# Mutating a nanobody against a Streptomyces HEAT repeat protein

The target was a HEAT repeat domain-containing protein from an unclassified Streptomyces, possibly just one domain of it. The site lay on its N-terminal helices, where aliphatic side chains sit among acidic ones.

Target sequence: MRDGDLLPEITRALLSLAEAPDADVRGEAAAALAGSPDRTPAVADALAVLLGEDNQLVRLEAAYGLALRDDPRTAEAIERVGPLGDGFEHDPRVDGLWRWRWRNGNSPGE

Starting nanobody: QVQLVETGGGLVQPGGSLRLSCTASGFTLRNYVTTWYRQAPGKQRELVAVILRRTGAANYTDSVRGRFTISRDNTKNMVYLQMNSLKPEDTAVYYCNVLGNDSWGQGTQVTVSS

Backbone model:
Amino acid sequence: MRDGDLLPEITRALLSLAEAPDADVRGEAAAALAGSPDRTPAVADALAVLLGEDNQLVRLEAAYGLALRDDPRTAEAIERVGPLGDGFEHDPRVDGLWRWRWRNGNSPGE
Amino acid sequence: QVQLVETGGGLVQPGGSLRLSCTASGFTLRNYVTTWYRQAPGKQRELVAVILRRTGAANYTDSVRGRFTISRDNTKNMVYLQMNSLKPEDTAVYYCNVLGNDSWGQGTQVTVSS
Repeated sequence: MRDGDLLPEITRALLSLAEAPDADVRGEAAAALAGSPDRTPAVADALAVLLGEDNQLVRLEAAYGLALRDDPRTAEAIERVGPLGDGFEHDPRVDGLWRWRWRNGNSPGE
Repeated sequence: QVQLVETGGGLVQPGGSLRLSCTASGFTLRNYVTTWYRQAPGKQRELVAVILRRTGAANYTDSVRGRFTISRDNTKNMVYLQMNSLKPEDTAVYYCNVLGNDSWGQGTQVTVSS
């Protein structure tokens, strides 16, 4: 039996942790969902819900996860992360979002 | 090559306890979401527990919640499953794995019988 057959159970467990009371737990669950091999719409939809989080780093994880999936909501997700302060110059999530926008958002007036 | 090794299984009476251990060669377990699964005779493999990398927050399938505890020892590159109040229904081969890995260890047999 392969791990892929168990992925829905793992995803459900992670989605529950993404609703935990502790913001650090929600953020780590968001990171796990973002990096998950589960490419189903259920994970993308959960990541999109996490764009409403007060914690900017959770929003960054969610946006990155949408970008990895080339989800059409990614452009909006980048806007909802908001301005990042110093210390993100080499953040791989920020680099990934920037690369996604370059590939998909080179329209004038952006 | 990544290999997972499960140990700690055995024969135990109902109500007893066992602690299973999971280690891996070729990578560091704490860098991954780590999971325990089990497969009872004639059944499909099912999730038992999951533990997050940094916070150590965990989740469990309903049938073991409150009885089993997943934990990590970073100094030994090990993840554990503490199993208390064991029932005959917990009889299975137990496996650990990490999210995204398709390779399985041999597992460790847990038998709960009076």

All structures and binding outcomes here were computed by structure prediction, not measured. Numbering runs sequentially along each chain, rather than by an antibody scheme.

At the start, the nanobody's framework residues Tyr37 and Leu47 lay against the target's Leu6 and Ile10 respectively, while CDR2 covered the target's Leu17, Val25 and Glu28. Each mutant was made from the baseline, the best design up to that point, and compared with it.

## 1. p.Leu52Phe and p.Arg54Asn

Predicted binding deteriorated sharply after p.Leu52Phe and p.Arg54Asn. In CDR2, Leu52 had nestled against the target's Leu17, Glu28 and Ala29, and the backbone of Arg54 had hydrogen-bonded to that glutamate. The mutant could not be placed reliably. A rigid ring may have been too bulky at 52, but the two mutations could not be separated.

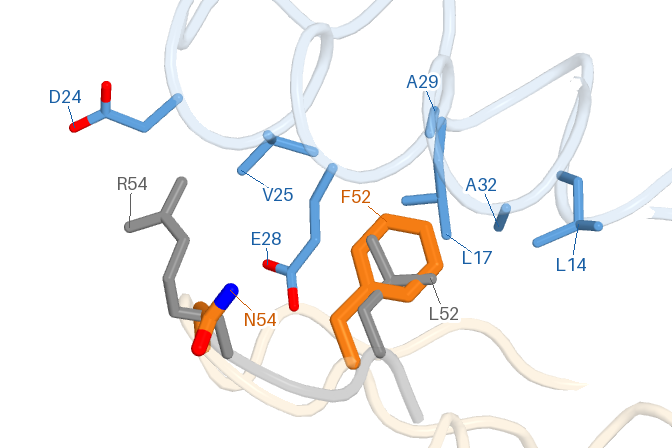
The p.Leu52Phe and p.Arg54Asn mutations, with old side chains gray, new ones orange, and target residues including Leu17, Glu28 and Ala29 blue. Dashes in these pictures mark polar contacts in a single prediction; only those that persist from model to model count as bonds in the text.

## 2. p.Thr55Tyr and p.Asn59Arg

In short, p.Thr55Tyr with p.Asn59Arg was predicted to be far worse. Thr55 had touched the target's Asp24 and Val25 and held Glu28 through both backbone and side chain; tyrosine lost Val25 and the side-chain hydrogen bond. Arg59 traded asparagine's bond to the target's Ala13 backbone for one to Ser16. Short polar residues seemed better matched to these close contacts.

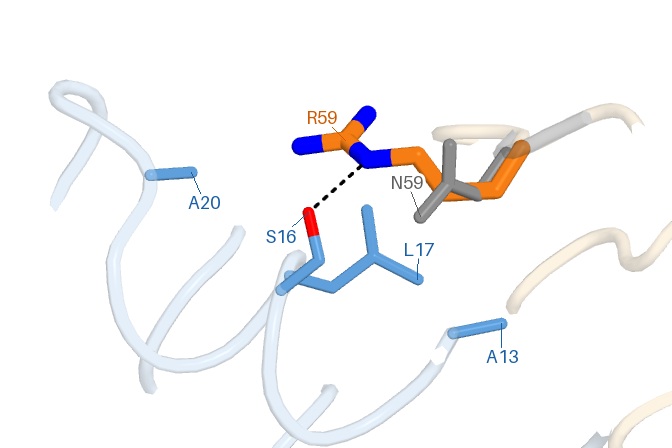
The p.Asn59Arg mutation with target Ala13, Ser16 and Leu17.

## 3. p.Leu52Pro and p.Asn101Gly

The pairing of p.Leu52Pro and p.Asn101Gly was unfavorable for predicted binding. Pro52 kept the target's Leu17 and Glu28 but lost Ala29, and neighboring Arg53 lost its backbone bond to Glu28, perhaps because proline reshaped the loop. Position 101, in CDR3, only grazed the target's Asp3 either way.

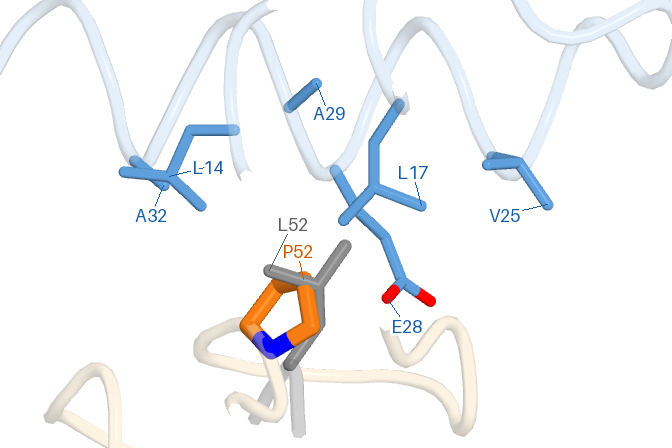
The p.Leu52Pro mutation with target Leu17, Glu28 and Ala29.

## 4. p.Val50Gly, p.Leu52Ile and p.Ala58Phe

Predicted affinity after p.Val50Gly, p.Leu52Ile and p.Ala58Phe was greatly reduced, and no dependable complex emerged. Val50 and Ala58 had only brushed the target's Ala13 and Leu17, respectively. Glycine may have loosened the start of CDR2, while isoleucine, branching nearer the backbone, may have fitted less well than leucine.

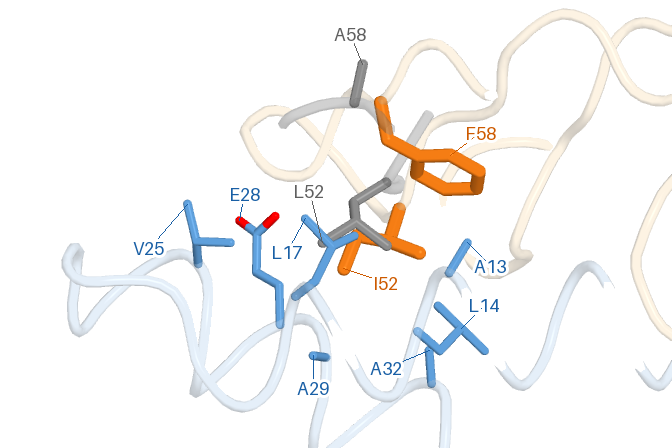
The p.Leu52Ile and p.Ala58Phe mutations with target Ala13, Leu17 and Glu28.

## 5. p.Val50Glu, p.Leu52Ile and p.Asp102Arg

Modelled binding deteriorated badly with p.Val50Glu, p.Leu52Ile and p.Asp102Arg. Arginine at 102 should have relieved a repulsion from the target's Asp3, but without a trustworthy pose that could not be checked. Glu50 put a charge where valine had faced the target's nonpolar Ala13, which may have been costly, as may Ile52.

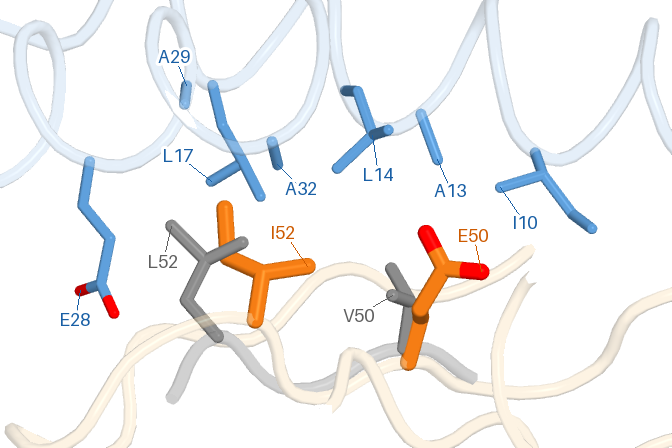
The p.Leu52Ile and p.Val50Glu mutations, laid onto the earlier design's pose, with target Ile10, Ala13 and Leu17.

## 6. p.Leu99Glu and p.Gly100Glu

In a word, the prediction for p.Leu99Glu with p.Gly100Glu was neutral. Leu99 gave up its contact with the target's Ile10, and both glutamates merely skimmed the target's Arg2. This part of CDR3 appeared tolerant, but the baseline stood.

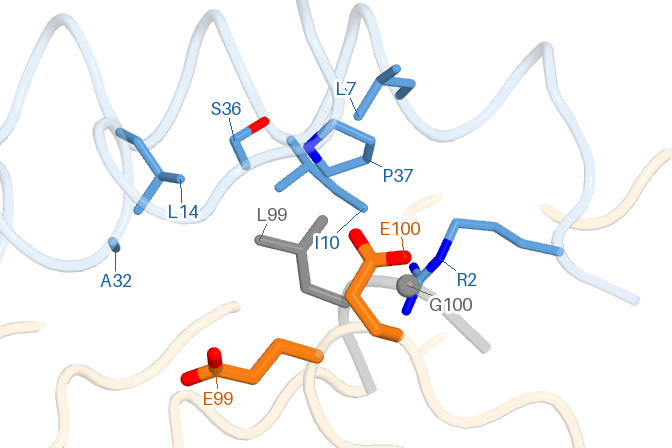
The p.Leu99Glu and p.Gly100Glu mutations with target Arg2, Ile10 and Pro37.

## 7. p.Leu52Met and p.Gly56Ala

Together, p.Leu52Met and p.Gly56Ala were favorable for predicted binding. The longer, flexible methionine kept the target's Leu17 and Glu28 and reached Leu14 in place of Ala29. Ala56, like glycine, hardly met the target's Glu28, though it might have stiffened the loop. Either mutation could have helped, and both entered the baseline.

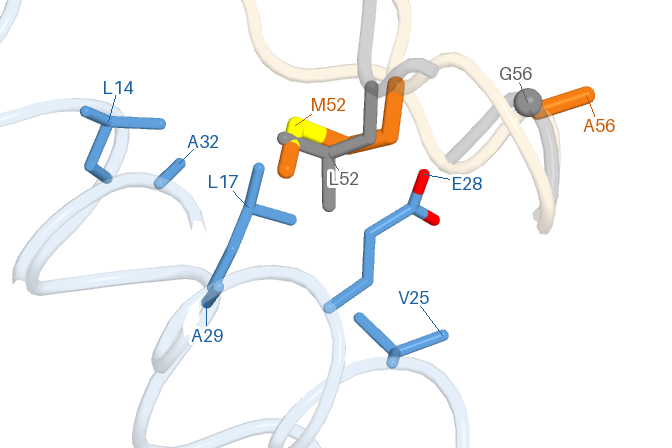
The p.Leu52Met and p.Gly56Ala mutations with target Leu14, Leu17 and Glu28.

## 8. p.Arg53Trp, p.Thr55Asp and p.Ala58Tyr

Computed affinity after p.Arg53Trp, p.Thr55Asp and p.Ala58Tyr fell steeply, leaving no credible pose. Arg53 and Thr55 had both hydrogen-bonded to the target's Glu28. Removing a positive charge and adding a negative one beside that glutamate and the target's Asp24 plausibly caused repulsion, although the new aromatic rings may also have interfered.

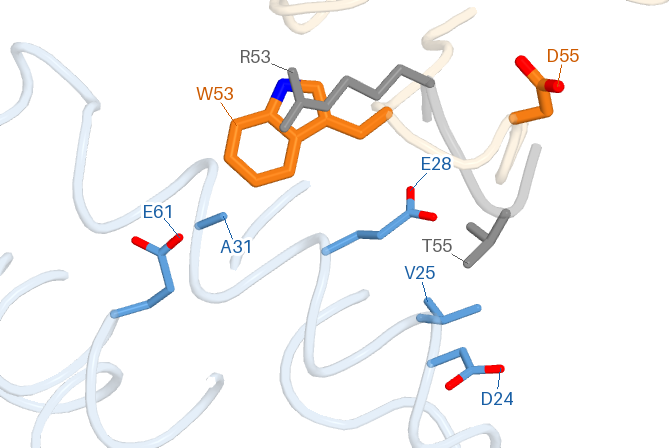
The p.Thr55Asp and p.Arg53Trp mutations with target Asp24, Val25 and Glu28.

## 9. p.Thr34Met, p.Met52Leu and p.Arg54Gln

Predicted binding improved after p.Thr34Met, p.Met52Leu and p.Arg54Gln. The restored Leu52 held the target's Leu17 and Glu28 but let go of Leu14. Gln54 kept the backbone bond to the target's Glu28 and lost arginine's bond to the Asp24 backbone. Position 34, in CDR1, made no consistent contact before or after. Framework Leu47 regained contact with the target's Ile10, but the contacts did not clearly explain the gain. All three mutations were carried forward.

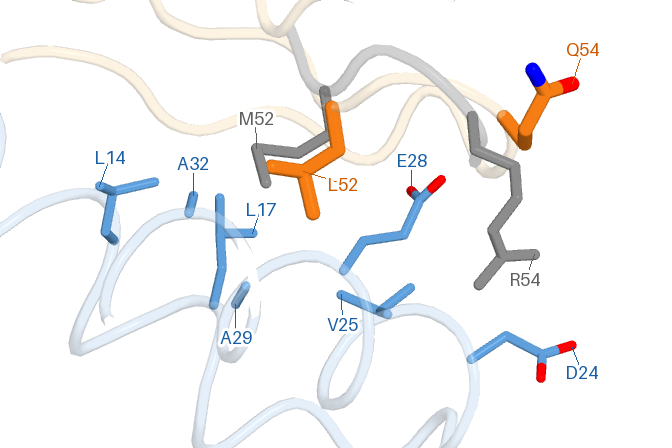
The p.Met52Leu and p.Arg54Gln mutations with target Leu14, Leu17, Asp24 and Glu28.

## 10. p.Leu52Val and p.Gly100Asn

The one-word prediction for p.Leu52Val with p.Gly100Asn was worse. Val52 still touched the target's Glu28 but no longer reached Leu17. Asn100 found the target's Pro37, where glycine had only brushed Met1, yet this apparently did not offset the lost hydrophobic contact.

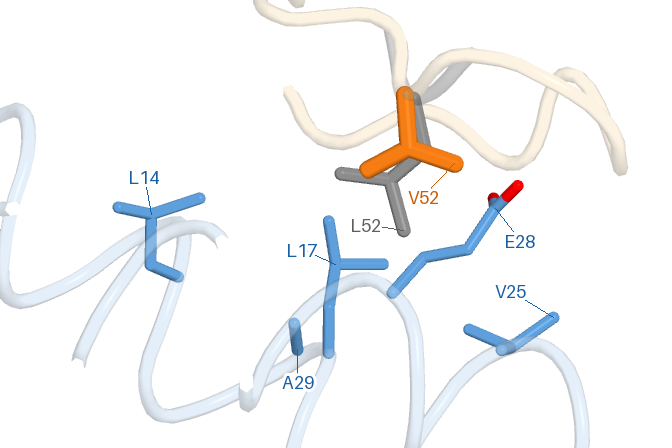
The p.Leu52Val mutation with target Leu17 and Glu28.

## 11. p.Leu52Glu and p.Asp102Ser

Combining p.Leu52Glu and p.Asp102Ser was strongly unfavorable in the model, which found no convincing complex. A carboxylate between the target's Leu17 and Glu28 would probably be both poorly solvated and repelled. Asp102 had made a backbone bond to the target's Arg2, which serine could in principle preserve, so Glu52 was the likelier cause.

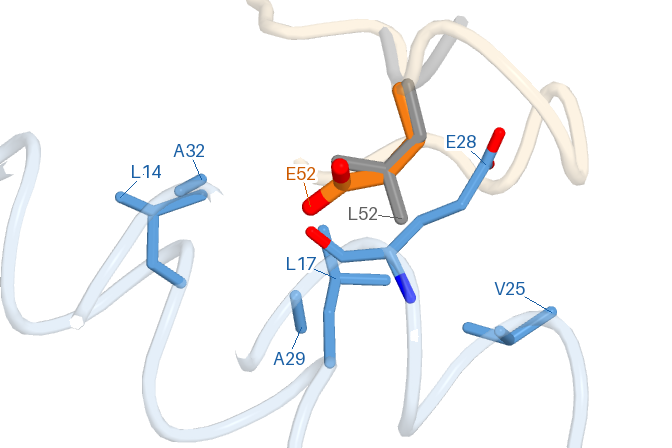
The p.Leu52Glu mutation, laid onto the earlier design's pose, with target Leu17, Glu28 and Ala29.

## 12. p.Leu52Ile, p.Arg53Lys and p.Ala57Gly

Expected affinity after p.Leu52Ile, p.Arg53Lys and p.Ala57Gly was much reduced. Ile52 touched the target's Val25 instead of Leu17, and Gly57 lacked the methyl group that had rested on Val25. Lys53 gained a backbone bond to the target's Glu28, but framework Arg45 lost its salt bridge to the target's Asp3. Poorer hydrophobic packing likely contributed.

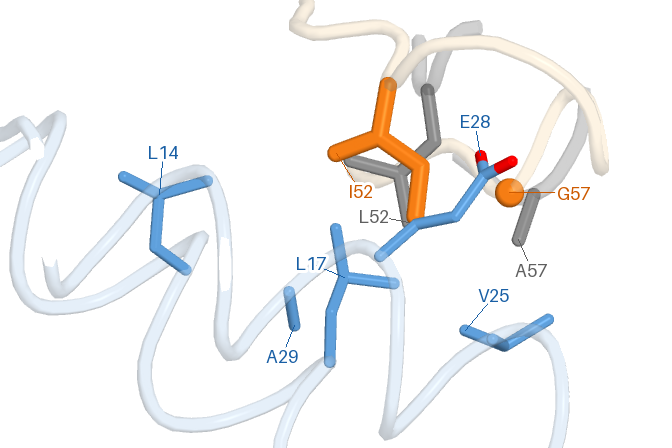
The p.Leu52Ile and p.Ala57Gly mutations with target Leu17, Val25 and Glu28.

## 13. p.Ala57Ser and p.Ser103Val

Modelled binding deteriorated after p.Ala57Ser and p.Ser103Val. Ser57 still lay against the target's Val25, and position 103 lost only a glancing contact with the target's Arg2. The contacts explained little, though a hydroxyl may suit that valine less than a plain methyl does.

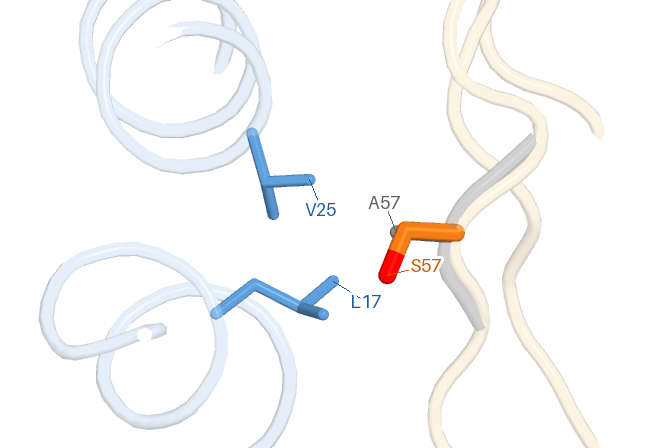
The p.Ala57Ser mutation with target Leu17 and Val25.

## 14. p.Arg53Asn, p.Asp102Glu and p.Ser103Thr

Put simply, p.Arg53Asn, p.Asp102Glu and p.Ser103Thr were predicted to be neutral. Position 53 only grazed the target's Glu28 before and after, while 102 and 103 drew away from the target's Arg2. New contacts, from Gln54 to the target's Glu28 and from Trp104 to its Asp3, may have compensated. The baseline was kept.

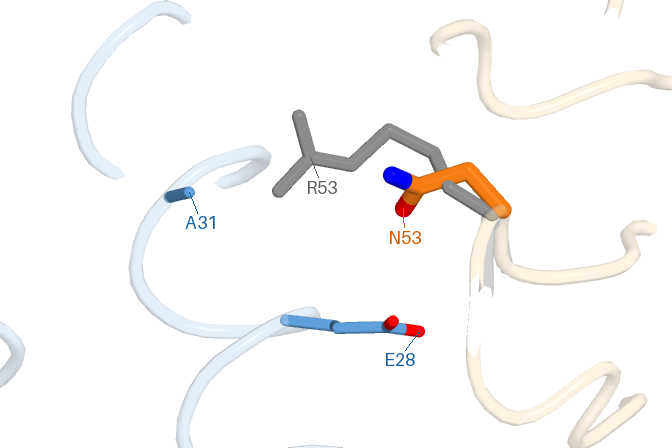
The p.Arg53Asn mutation with target Glu28 and Ala31.

## 15. p.Val33Trp and p.Ala57Ile

The pair p.Val33Trp and p.Ala57Ile was highly unfavorable for predicted binding, and the pose became uncertain. Val33, in CDR1, had just reached the target's Ala32, and Ala57 already sat against the target's Val25. Either enlargement could have crowded the helix.

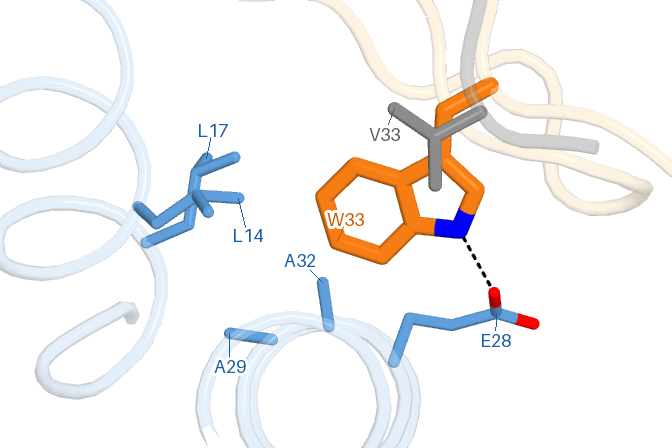
The p.Val33Trp mutation with target Leu17, Glu28 and Ala32.

## 16. p.Gly100Asn and p.Asn101Ser

Predicted affinity after p.Gly100Asn and p.Asn101Ser improved, and both were retained. Asn100 again rested on the target's Pro37, extending the interface onto a loop, whereas neither residue at 101 made lasting contact. That made Asn100 the more plausible contributor and pointed to Val52 as the liability in mutant 10, though neither was tested alone.

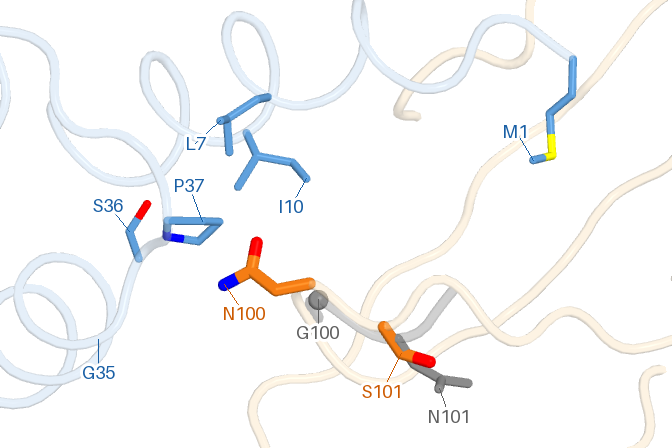
The p.Gly100Asn and p.Asn101Ser mutations with target Gly35, Ser36 and Pro37.

## What the predictions favor

Mutant 16 was the best design, with a confidently modelled interface and far better predicted binding than the start. It carried p.Thr34Met, p.Arg54Gln, p.Gly56Ala, p.Gly100Asn and p.Asn101Ser.

Final nanobody: QVQLVETGGGLVQPGGSLRLSCTASGFTLRNYVMTWYRQAPGKQRELVAVILRQTAAANYTDSVRGRFTISRDNTKNMVYLQMNSLKPEDTAVYYCNVLNSDSWGQGTQVTVSS

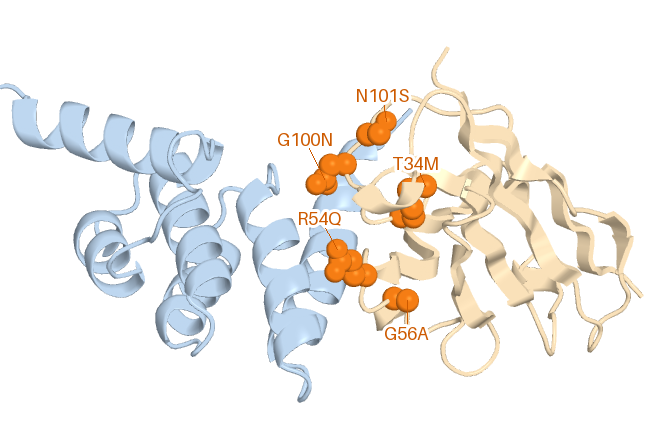
The final complex, with the target pale blue, the nanobody pale orange, and side chains that differ from the start as orange spheres.

The framework, never mutated, supplied much of the modelled interface: Tyr37, Leu47 and Trp104 covered the target's hydrophobic patch at Leu6 and Ile10, and Arg45 paired with its Asp3. In CDR3, the predictions favored Asn100 against the target's Pro37, and they tolerated several changes nearby.

CDR2 was more demanding. The predictions favored leucine or methionine at 52, reaching the target's Leu17; threonine at 55, hydrogen-bonding to its Glu28; alanine at 57, against its Val25; and asparagine at 59, bonding to its Ala13 backbone. Arg53 formed a salt bridge to the target's Glu28 in the final model, although it appeared replaceable.

Since mutations always came in groups, the warnings are inferences. The predictions argued against β-branched, cyclic or acidic residues at 52, added acid near the target's Asp24 and Glu28, replacing Val50 with glycine or glutamate, and extra bulk at 33, 55, 57 or 58.